# Mutating an antibody Fv against UPF0251 protein ENK33_07675

The target is UPF0251 protein ENK33_07675 from a Desulfobacterales bacterium, possibly just one domain of it: MPRPKKQRHCECRMSGKAFKPTGVPMGRLNQIPMGRDELETLRLCDLEALTQEEAGYRMKISRGTVQRLLKSARAKSAKALSQGAAIIFTDP

The starting Fv is: VH: QVQLQQSGGGSVKPGGSLKLSCSASGFTVSNYLMSWVRQTPEKRLEWVASMTRIENLVYPDTVKGRFTISRDTVKNIVYLQMSSLRSEDTAMYYCVRDNLKMDYWGQGTTVTVSS VL: DVLLTQTPLSLPVSLGEQASISCRSSQSLSPELAKSLLEWYLQKPGQSPKLLIYKASKRYSGVPDRFSGSGSGTDFTLKISRVEAEDLGIYYCFQHGRDSDTFGGGTKLEIK

The two are predicted to dock like this:
Amino acid sequence: MPRPKKQRHCECRMSGKAFKPTGVPMGRLNQIPMGRDELETLRLCDLEALTQEEAGYRMKISRGTVQRLLKSARAKSAKALSQGAAIIFTDP
Amino acid sequence: QVQLQQSGGGSVKPGGSLKLSCSASGFTVSNYLMSWVRQTPEKRLEWVASMTRIENLVYPDTVKGRFTISRDTVKNIVYLQMSSLRSEDTAMYYCVRDNLKMDYWGQGTTVTVSS
Amino acid sequence: DVLLTQTPLSLPVSLGEQASISCRSSQSLSPELAKSLLEWYLQKPGQSPKLLIYKASKRYSGVPDRFSGSGSGTDFTLKISRVEAEDLGIYYCFQHGRDSDTFGGGTKLEIK
């Protein structure tokens, strides 16, 4: 199948996608929902190495909200990786 | 070269509507916080809309419910839909890219609301 | 709800003199480790605003070193060590907010 154009793919966030262990059907996995705000805090703070304050300005939310979202995103990621669970990306 | 080219605007009567366009080149609008800032005839600058990368929309109370920021990621355009316009909305409207600093501004588009 | 108050509103100077512009916020701009909330812009006649200073004290690319920003908390200052004709215009301070961004009222730098 042809690859979507970059512009259309940039609008298609991770919603409707999952990360999971290979070789295990989804129905046999614990499924951990990851919100797009949680994923964005992880991207800004841990991939782009922004401070939580800077991420808050990029997302138009408080630093305390970033802290809460980031803590949740990190815990979900660690759980999925360490226990072999699936991460299911959600949208509103 | 990063560039923001604005269009739309004009004169309308109170209660009217306009849609402003901001065409970006040299970057992808969906990867940035994009904002609209207006300058009144008295030269005050006022922020009026932002859209984050993940589509959180924020507005000051003065325009909330009347103005809507949106984007077309295929055409790489940011829009400002303005409704229920008032004389106080008369201003030069700027499209702005924000990456923890507002480093690129469009050329401005004039909106005049008068009887 | 952060209000930025700039003083003076008009600043007449002679070329070659130092200029100093104050911006005061109604609330402390981030007591956190990064002082990244306050910016300064210059709008020359007939142009869009241009970024001069970000993170209170960092000069944007291409901004001459005669411009310097300082301050923290509620009190911020822009200094121009030797005013040139190209520096004339209206200066604005700006703070990033989580639910509202705000500008100062502007300071017009003009020839005495």

The site is largely helical and highly charged, running through target R36, E40 and R43 and on to E53, Y57, R58 and K60. Initially, VH CDR-H2 sits against R36 and E40, while the VL loops meet Y57 and K60. Binder residues are labelled VH or VL and numbered sequentially along each chain; unlabelled residues belong to the target. Every structure and outcome here is computed, and none is measured.

## VL S30Q

The VL S30Q change is predicted to be neutral for binding. In CDR-L1, the serine only grazes Y57, and the longer glutamine only grazes E53. VH E55 gains a salt bridge to R13 elsewhere, but the starting design stays.

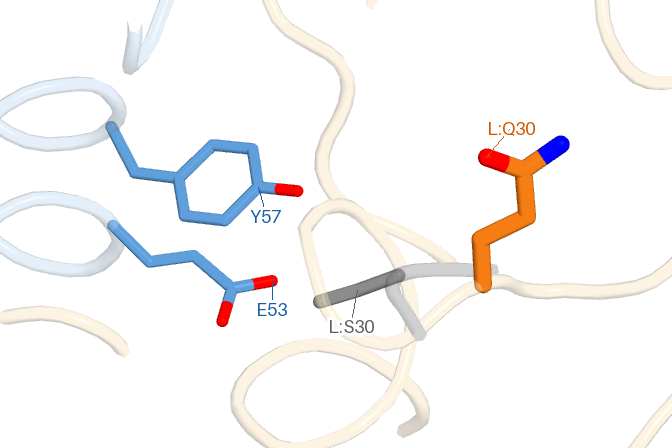
VL S30Q near target E53 and Y57, with the old side chain gray, the new one orange and target residues blue. Each close-up shows one of several predicted models, with close polar atoms joined by dashes; the text goes by what most predictions agree on, which may be fewer bonds.

## VL L29M

The VL L29M variant's predicted affinity increases, making it the best design so far. Leucine at this CDR-L1 position has no steady target contact, whereas methionine lies against Y57. A flexible, sulfur-containing side chain suits an aromatic ring, which may explain the gain. The pose also shifts: VH L100 reaches E48 and VH I54 reaches M59, while VH N99 loses its hydrogen bond to R58.

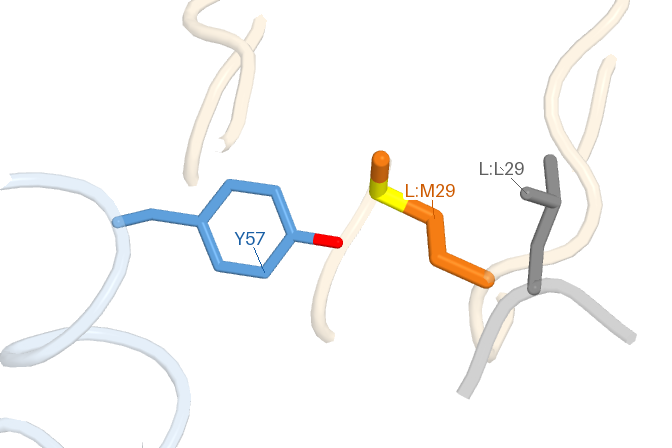
VL L29M beside target Y57.

## VL H96T

Under VL H96T, modelled binding is unaffected. The CDR-L3 histidine rests against R58, while threonine touches Y57 instead, and VH L100 picks up L50. This looks like an even exchange, and VL H96 stays.

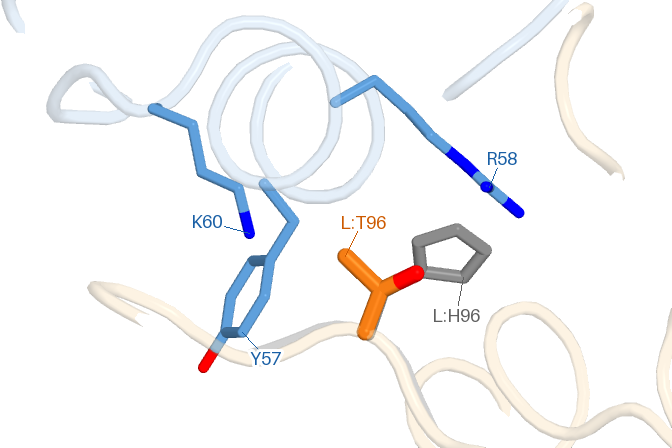
VL H96T with target Y57, R58 and K60.

## VL R98F

VL R98F is predicted to bind probably more loosely than the best design so far. This CDR-L3 arginine forms a salt bridge with E53, lies along Y57 and hydrogen-bonds to the I61 backbone. Phenylalanine keeps no steady contact, and the pose moves. A ring can replace neither the charge nor the hydrogen-bond donors, which is the likely problem, so arginine stays.

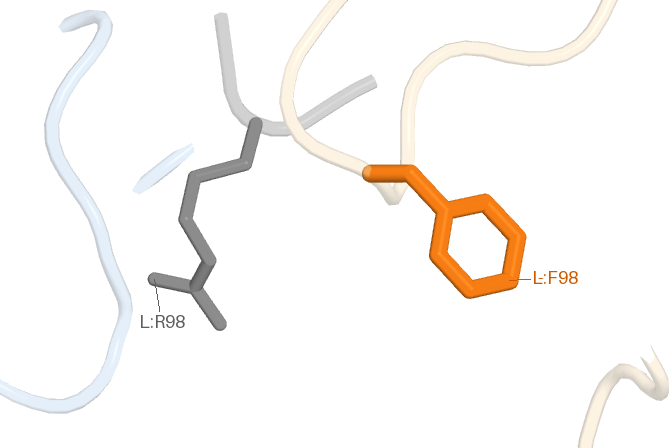
VL R98F, with the old binder laid onto the new pose and no target residue near enough to draw.

## VH T52A + VL G97I

The VH T52A + VL G97I change is predicted to hurt binding. In CDR-H2, VH T52 contacts K60, whereas alanine contacts M59. In CDR-L3, VL G97 hydrogen-bonds to K60 through its backbone, whereas isoleucine has no steady contact. The pose shifts, and CDR-L1 loses contacts with E54. A branched side chain may disturb the glycine's backbone geometry, but neither mutation is tested alone. Both are dropped.

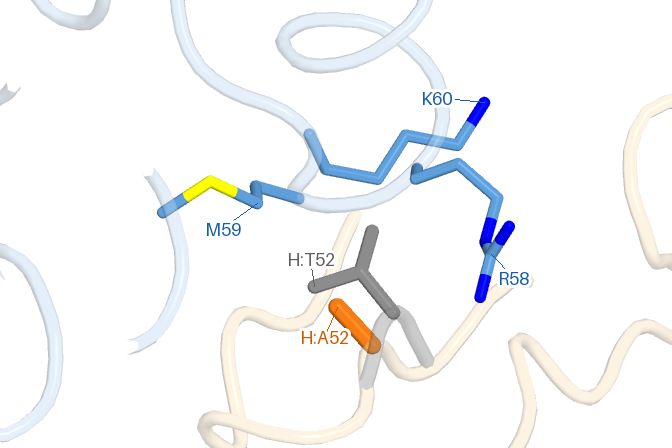
VH T52A with target R58, M59 and K60, the old binder laid onto the new pose.

## VH S30Y + VH L33D

Computed affinity increases for the VH S30Y + VH L33D variant, and both CDR-H1 mutations carry forward. VH S30 only brushes R36. Tyrosine lies against it, bonds to it through the backbone, and also contacts and hydrogen-bonds to D91.

VH L33 only brushes R58, and the aspartate replacing it sits near the like-charged E40, which offers no obvious benefit. The tyrosine's contacts are the more visible explanation, but the pair shares the credit.

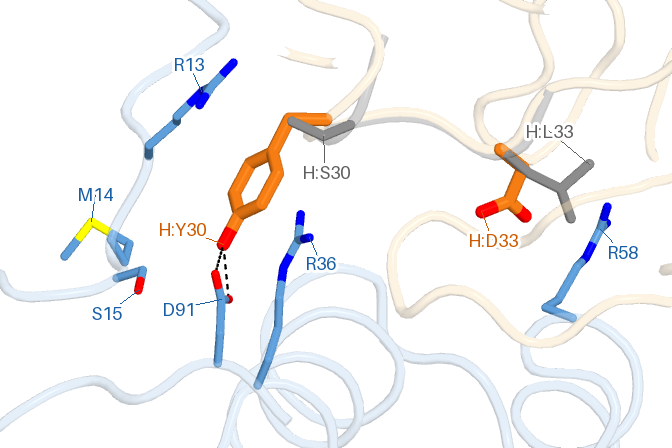
VH S30Y + VH L33D with target residues including R36, R58 and D91, the old binder laid onto the new pose.

## VL L33V

With VL L33V, predicted binding is unchanged. Leucine and valine at this CDR-L1 position both nestle against E53, E54 and Y57, so a smaller aliphatic group seems sufficient. Nearby, VL M29 gains contact with Y57 and VL L37 with R58, without a clear payoff. Leucine stays.

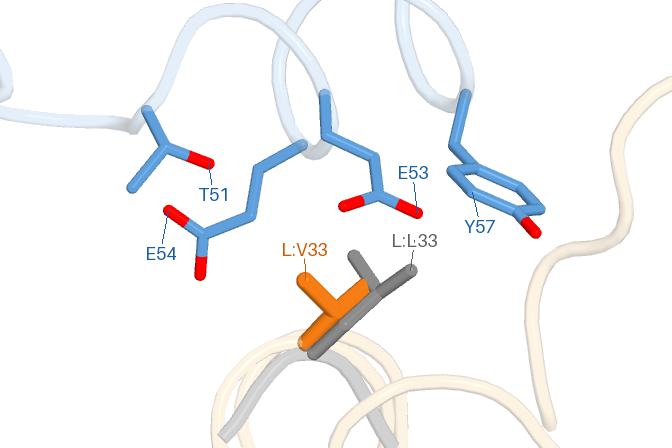
VL L33V with target T51, E53, E54 and Y57.

## VH R53K

In the prediction, VH R53K is probably indistinguishable from the best design so far. The CDR-H2 arginine forms a salt bridge with E40 and a backbone hydrogen bond to R36, but its charge sits close to both R36 and R43. Lysine retains only the contact with R43, like charge included.

The pose shifts: VH Y30 loses R36 and its hydrogen bond to D91, while VH D33 pairs with R43 and VH T52 bonds to E40. These changes may cancel out. Arginine stays.

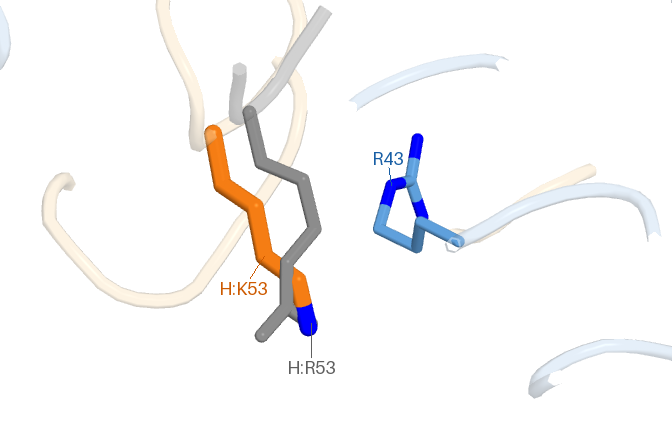
VH R53K beside target R43, the old binder laid onto the new pose.

## VL D101E

The VL D101E change is modelled as neutral. Both acids form the CDR-L3 salt bridge with K60, whose flexible side chain presumably accommodates the extra methylene. VH T73 adds a hydrogen bond to R13, but aspartate is kept.

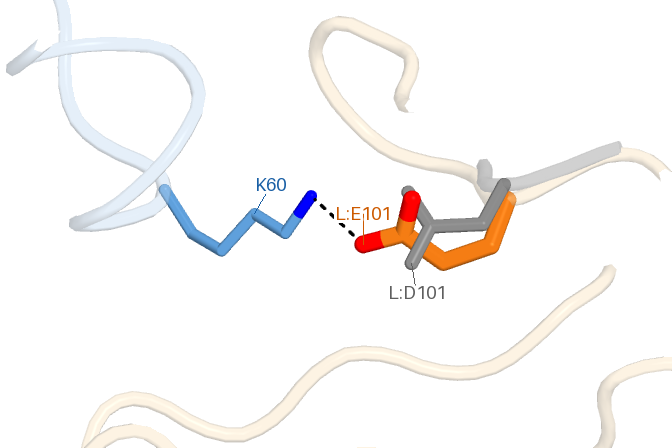
VL D101E beside target K60.

## VH N31Y + VL M29I

The VH N31Y + VL M29I variant's expected affinity drops sharply. In CDR-H1, VH N31 hydrogen-bonds to R36, while tyrosine contacts K17 instead. VL M29, by now only lightly touching Y57, becomes an isoleucine with no steady contact.

The pose changes, and new salt bridges from VH D33 and VH D98 to R58 come with the loss of CDR-H2 contacts at E40 and K60. Either mutation could be responsible, and neither is kept.

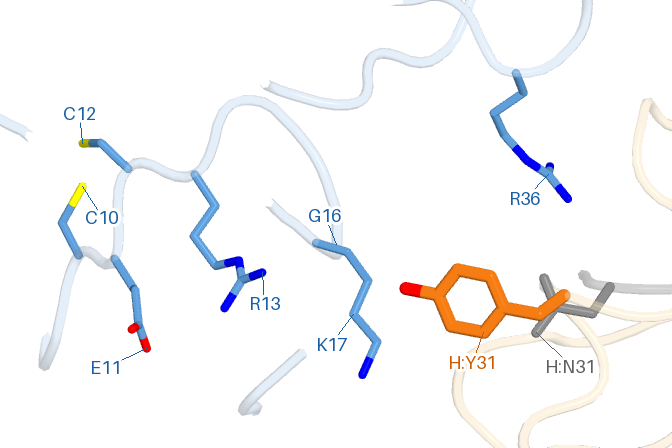
VH N31Y with target residues including R13, K17 and R36.

## VH Y30F

Under VH Y30F, predicted binding holds steady. Phenylalanine keeps the ring contact and backbone hydrogen bond with R36 but loses D91. The hydroxyl and its bond to D91 therefore appear dispensable. Tyrosine stays.

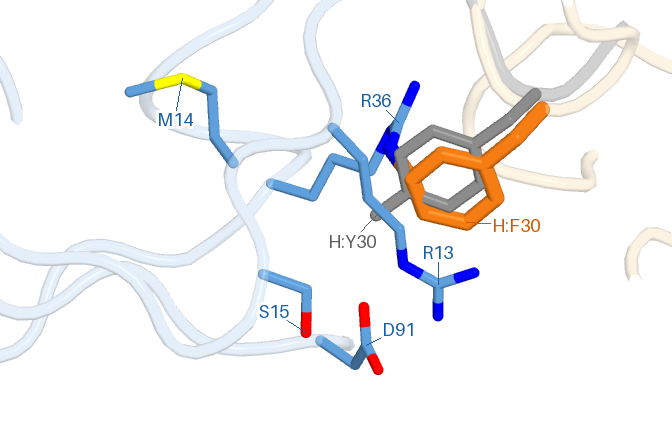
VH Y30F with target residues including R36 and D91.

## VH R53L

VH R53L is predicted to bind probably about as tightly as the best design so far. Leucine keeps the backbone bond to R36 and sits against R36 and E40. It gives up the E40 salt bridge but also removes a positive charge from between two target arginines, plausibly an even trade. Arginine stays.

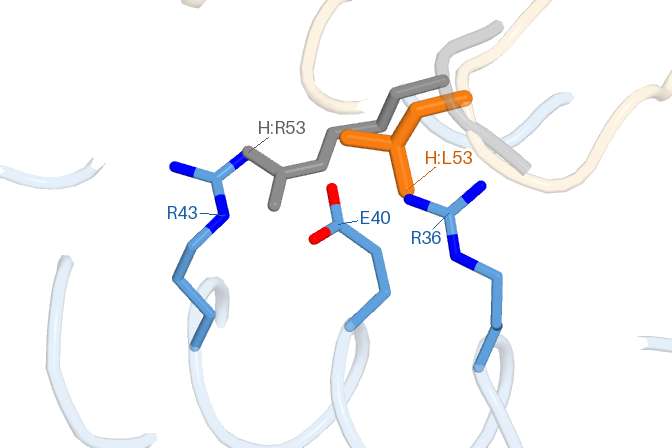
VH R53L with target R36, E40 and R43.

## VH R53H

The VH R53H change is predicted to hurt binding badly, and is dropped. Histidine hydrogen-bonds to R36 and E40, but the salt bridge goes, and neighbouring VH I54 loses contact with E40. Lysine and leucine both manage without that salt bridge, so its loss is an unlikely explanation. A rigid ring may fit poorly here, though the contacts do not really explain so large a drop.

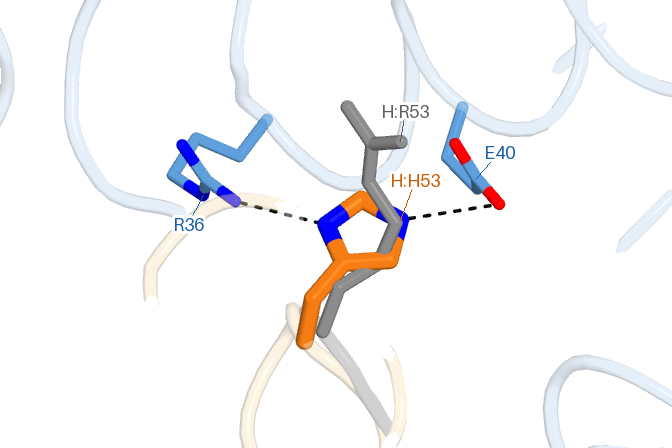
VH R53H with target R36 and E40, the old binder laid onto the new pose.

## VH N56F

Modelled affinity rises for VH N56F, which becomes the best design so far. The CDR-H2 asparagine hydrogen-bonds to the M59 backbone, whereas phenylalanine spreads across D37, E40 and M59. Covering the methionine and the aliphatic parts of the two acids may be worth more than that bond.

The pose shifts too: VH D33 pairs with R43, VH T52 bonds to E40 and framework VH W47 meets K60, while VH Y30 lets go of R36 and its bond to D91. VH R53K produces similar changes without a gain, which points toward the new ring itself.

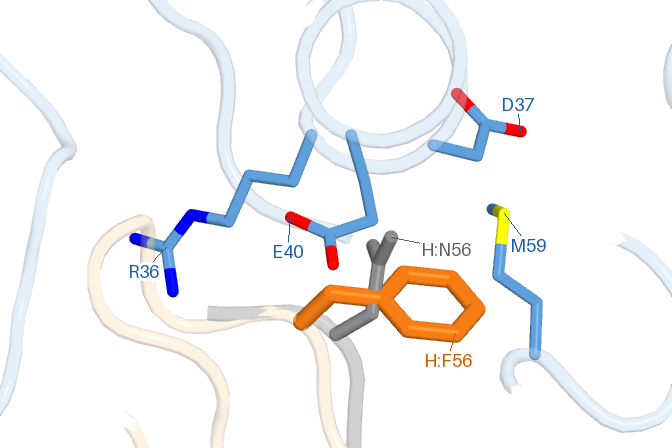
VH N56F with target R36, D37, E40 and M59, the old binder laid onto the new pose.

## VH D33Q

Under VH D33Q, predicted binding is far worse. Aspartate now forms a salt bridge with R43, despite having E40 nearby, whereas neutral glutamine only skims R58. The pose shifts, VH T52 loses E40 and VH W47 loses K60, and VH Y30 regaining R36 and D91 does not compensate. The negative charge seems to anchor this pose, so aspartate stays.

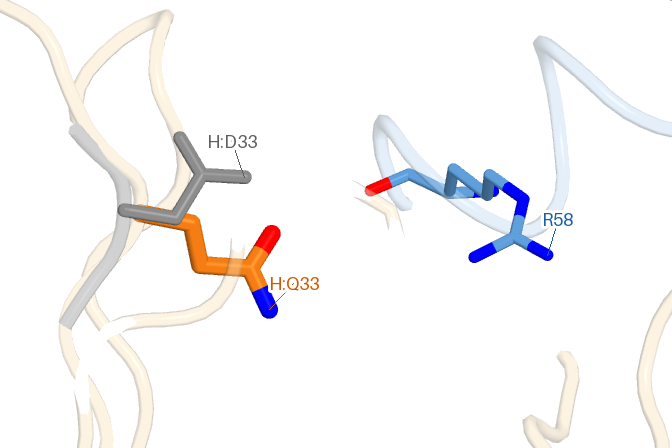
VH D33Q near target R58, the old binder laid onto the new pose.

## The overall best design

The best design carries VH S30Y + VH L33D + VH N56F + VL L29M. Its predicted binding is far better than the start's, and its modelled interface is confident.

Its sequence is: VH: QVQLQQSGGGSVKPGGSLKLSCSASGFTVYNYDMSWVRQTPEKRLEWVASMTRIEFLVYPDTVKGRFTISRDTVKNIVYLQMSSLRSEDTAMYYCVRDNLKMDYWGQGTTVTVSS VL: DVLLTQTPLSLPVSLGEQASISCRSSQSMSPELAKSLLEWYLQKPGQSPKLLIYKASKRYSGVPDRFSGSGSGTDFTLKISRVEAEDLGIYYCFQHGRDSDTFGGGTKLEIK

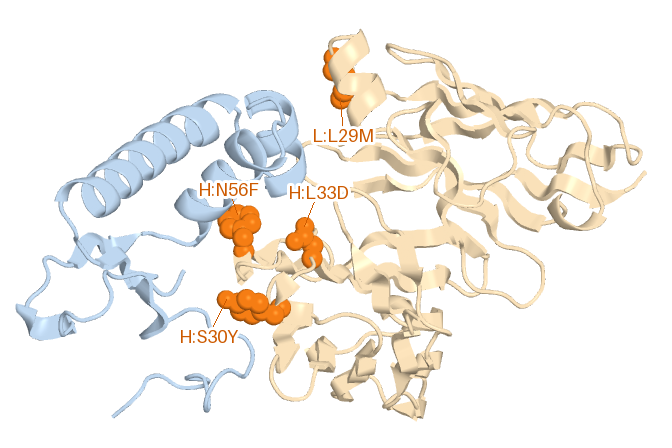
The final complex, with the target pale blue, the binder pale orange and side chains that differ from the start as orange spheres.

## What this target wants

The predictions favor nonpolar cover for the exposed helical surfaces: an aromatic ring at VH 56 over D37, E40 and M59, methionine at VL 29 against Y57, and leucine or valine at VL 33.

Around those contacts, they favor complementary charges: aspartate at VH 33 for R43, VH E55 for R36, and either acid at VL 101 for K60. Arginine at VL 98 is preferred to phenylalanine. VH 30 accepts tyrosine or phenylalanine, and VH 53 accepts arginine, lysine or leucine.

They disfavor histidine at VH 53, glutamine at VH 33, and the pairs VH T52A + VL G97I and VH N31Y + VL M29I. An extra hydrogen bond or salt bridge is no guarantee of better predicted binding, especially when established contacts with E40 or K60 are lost along the way.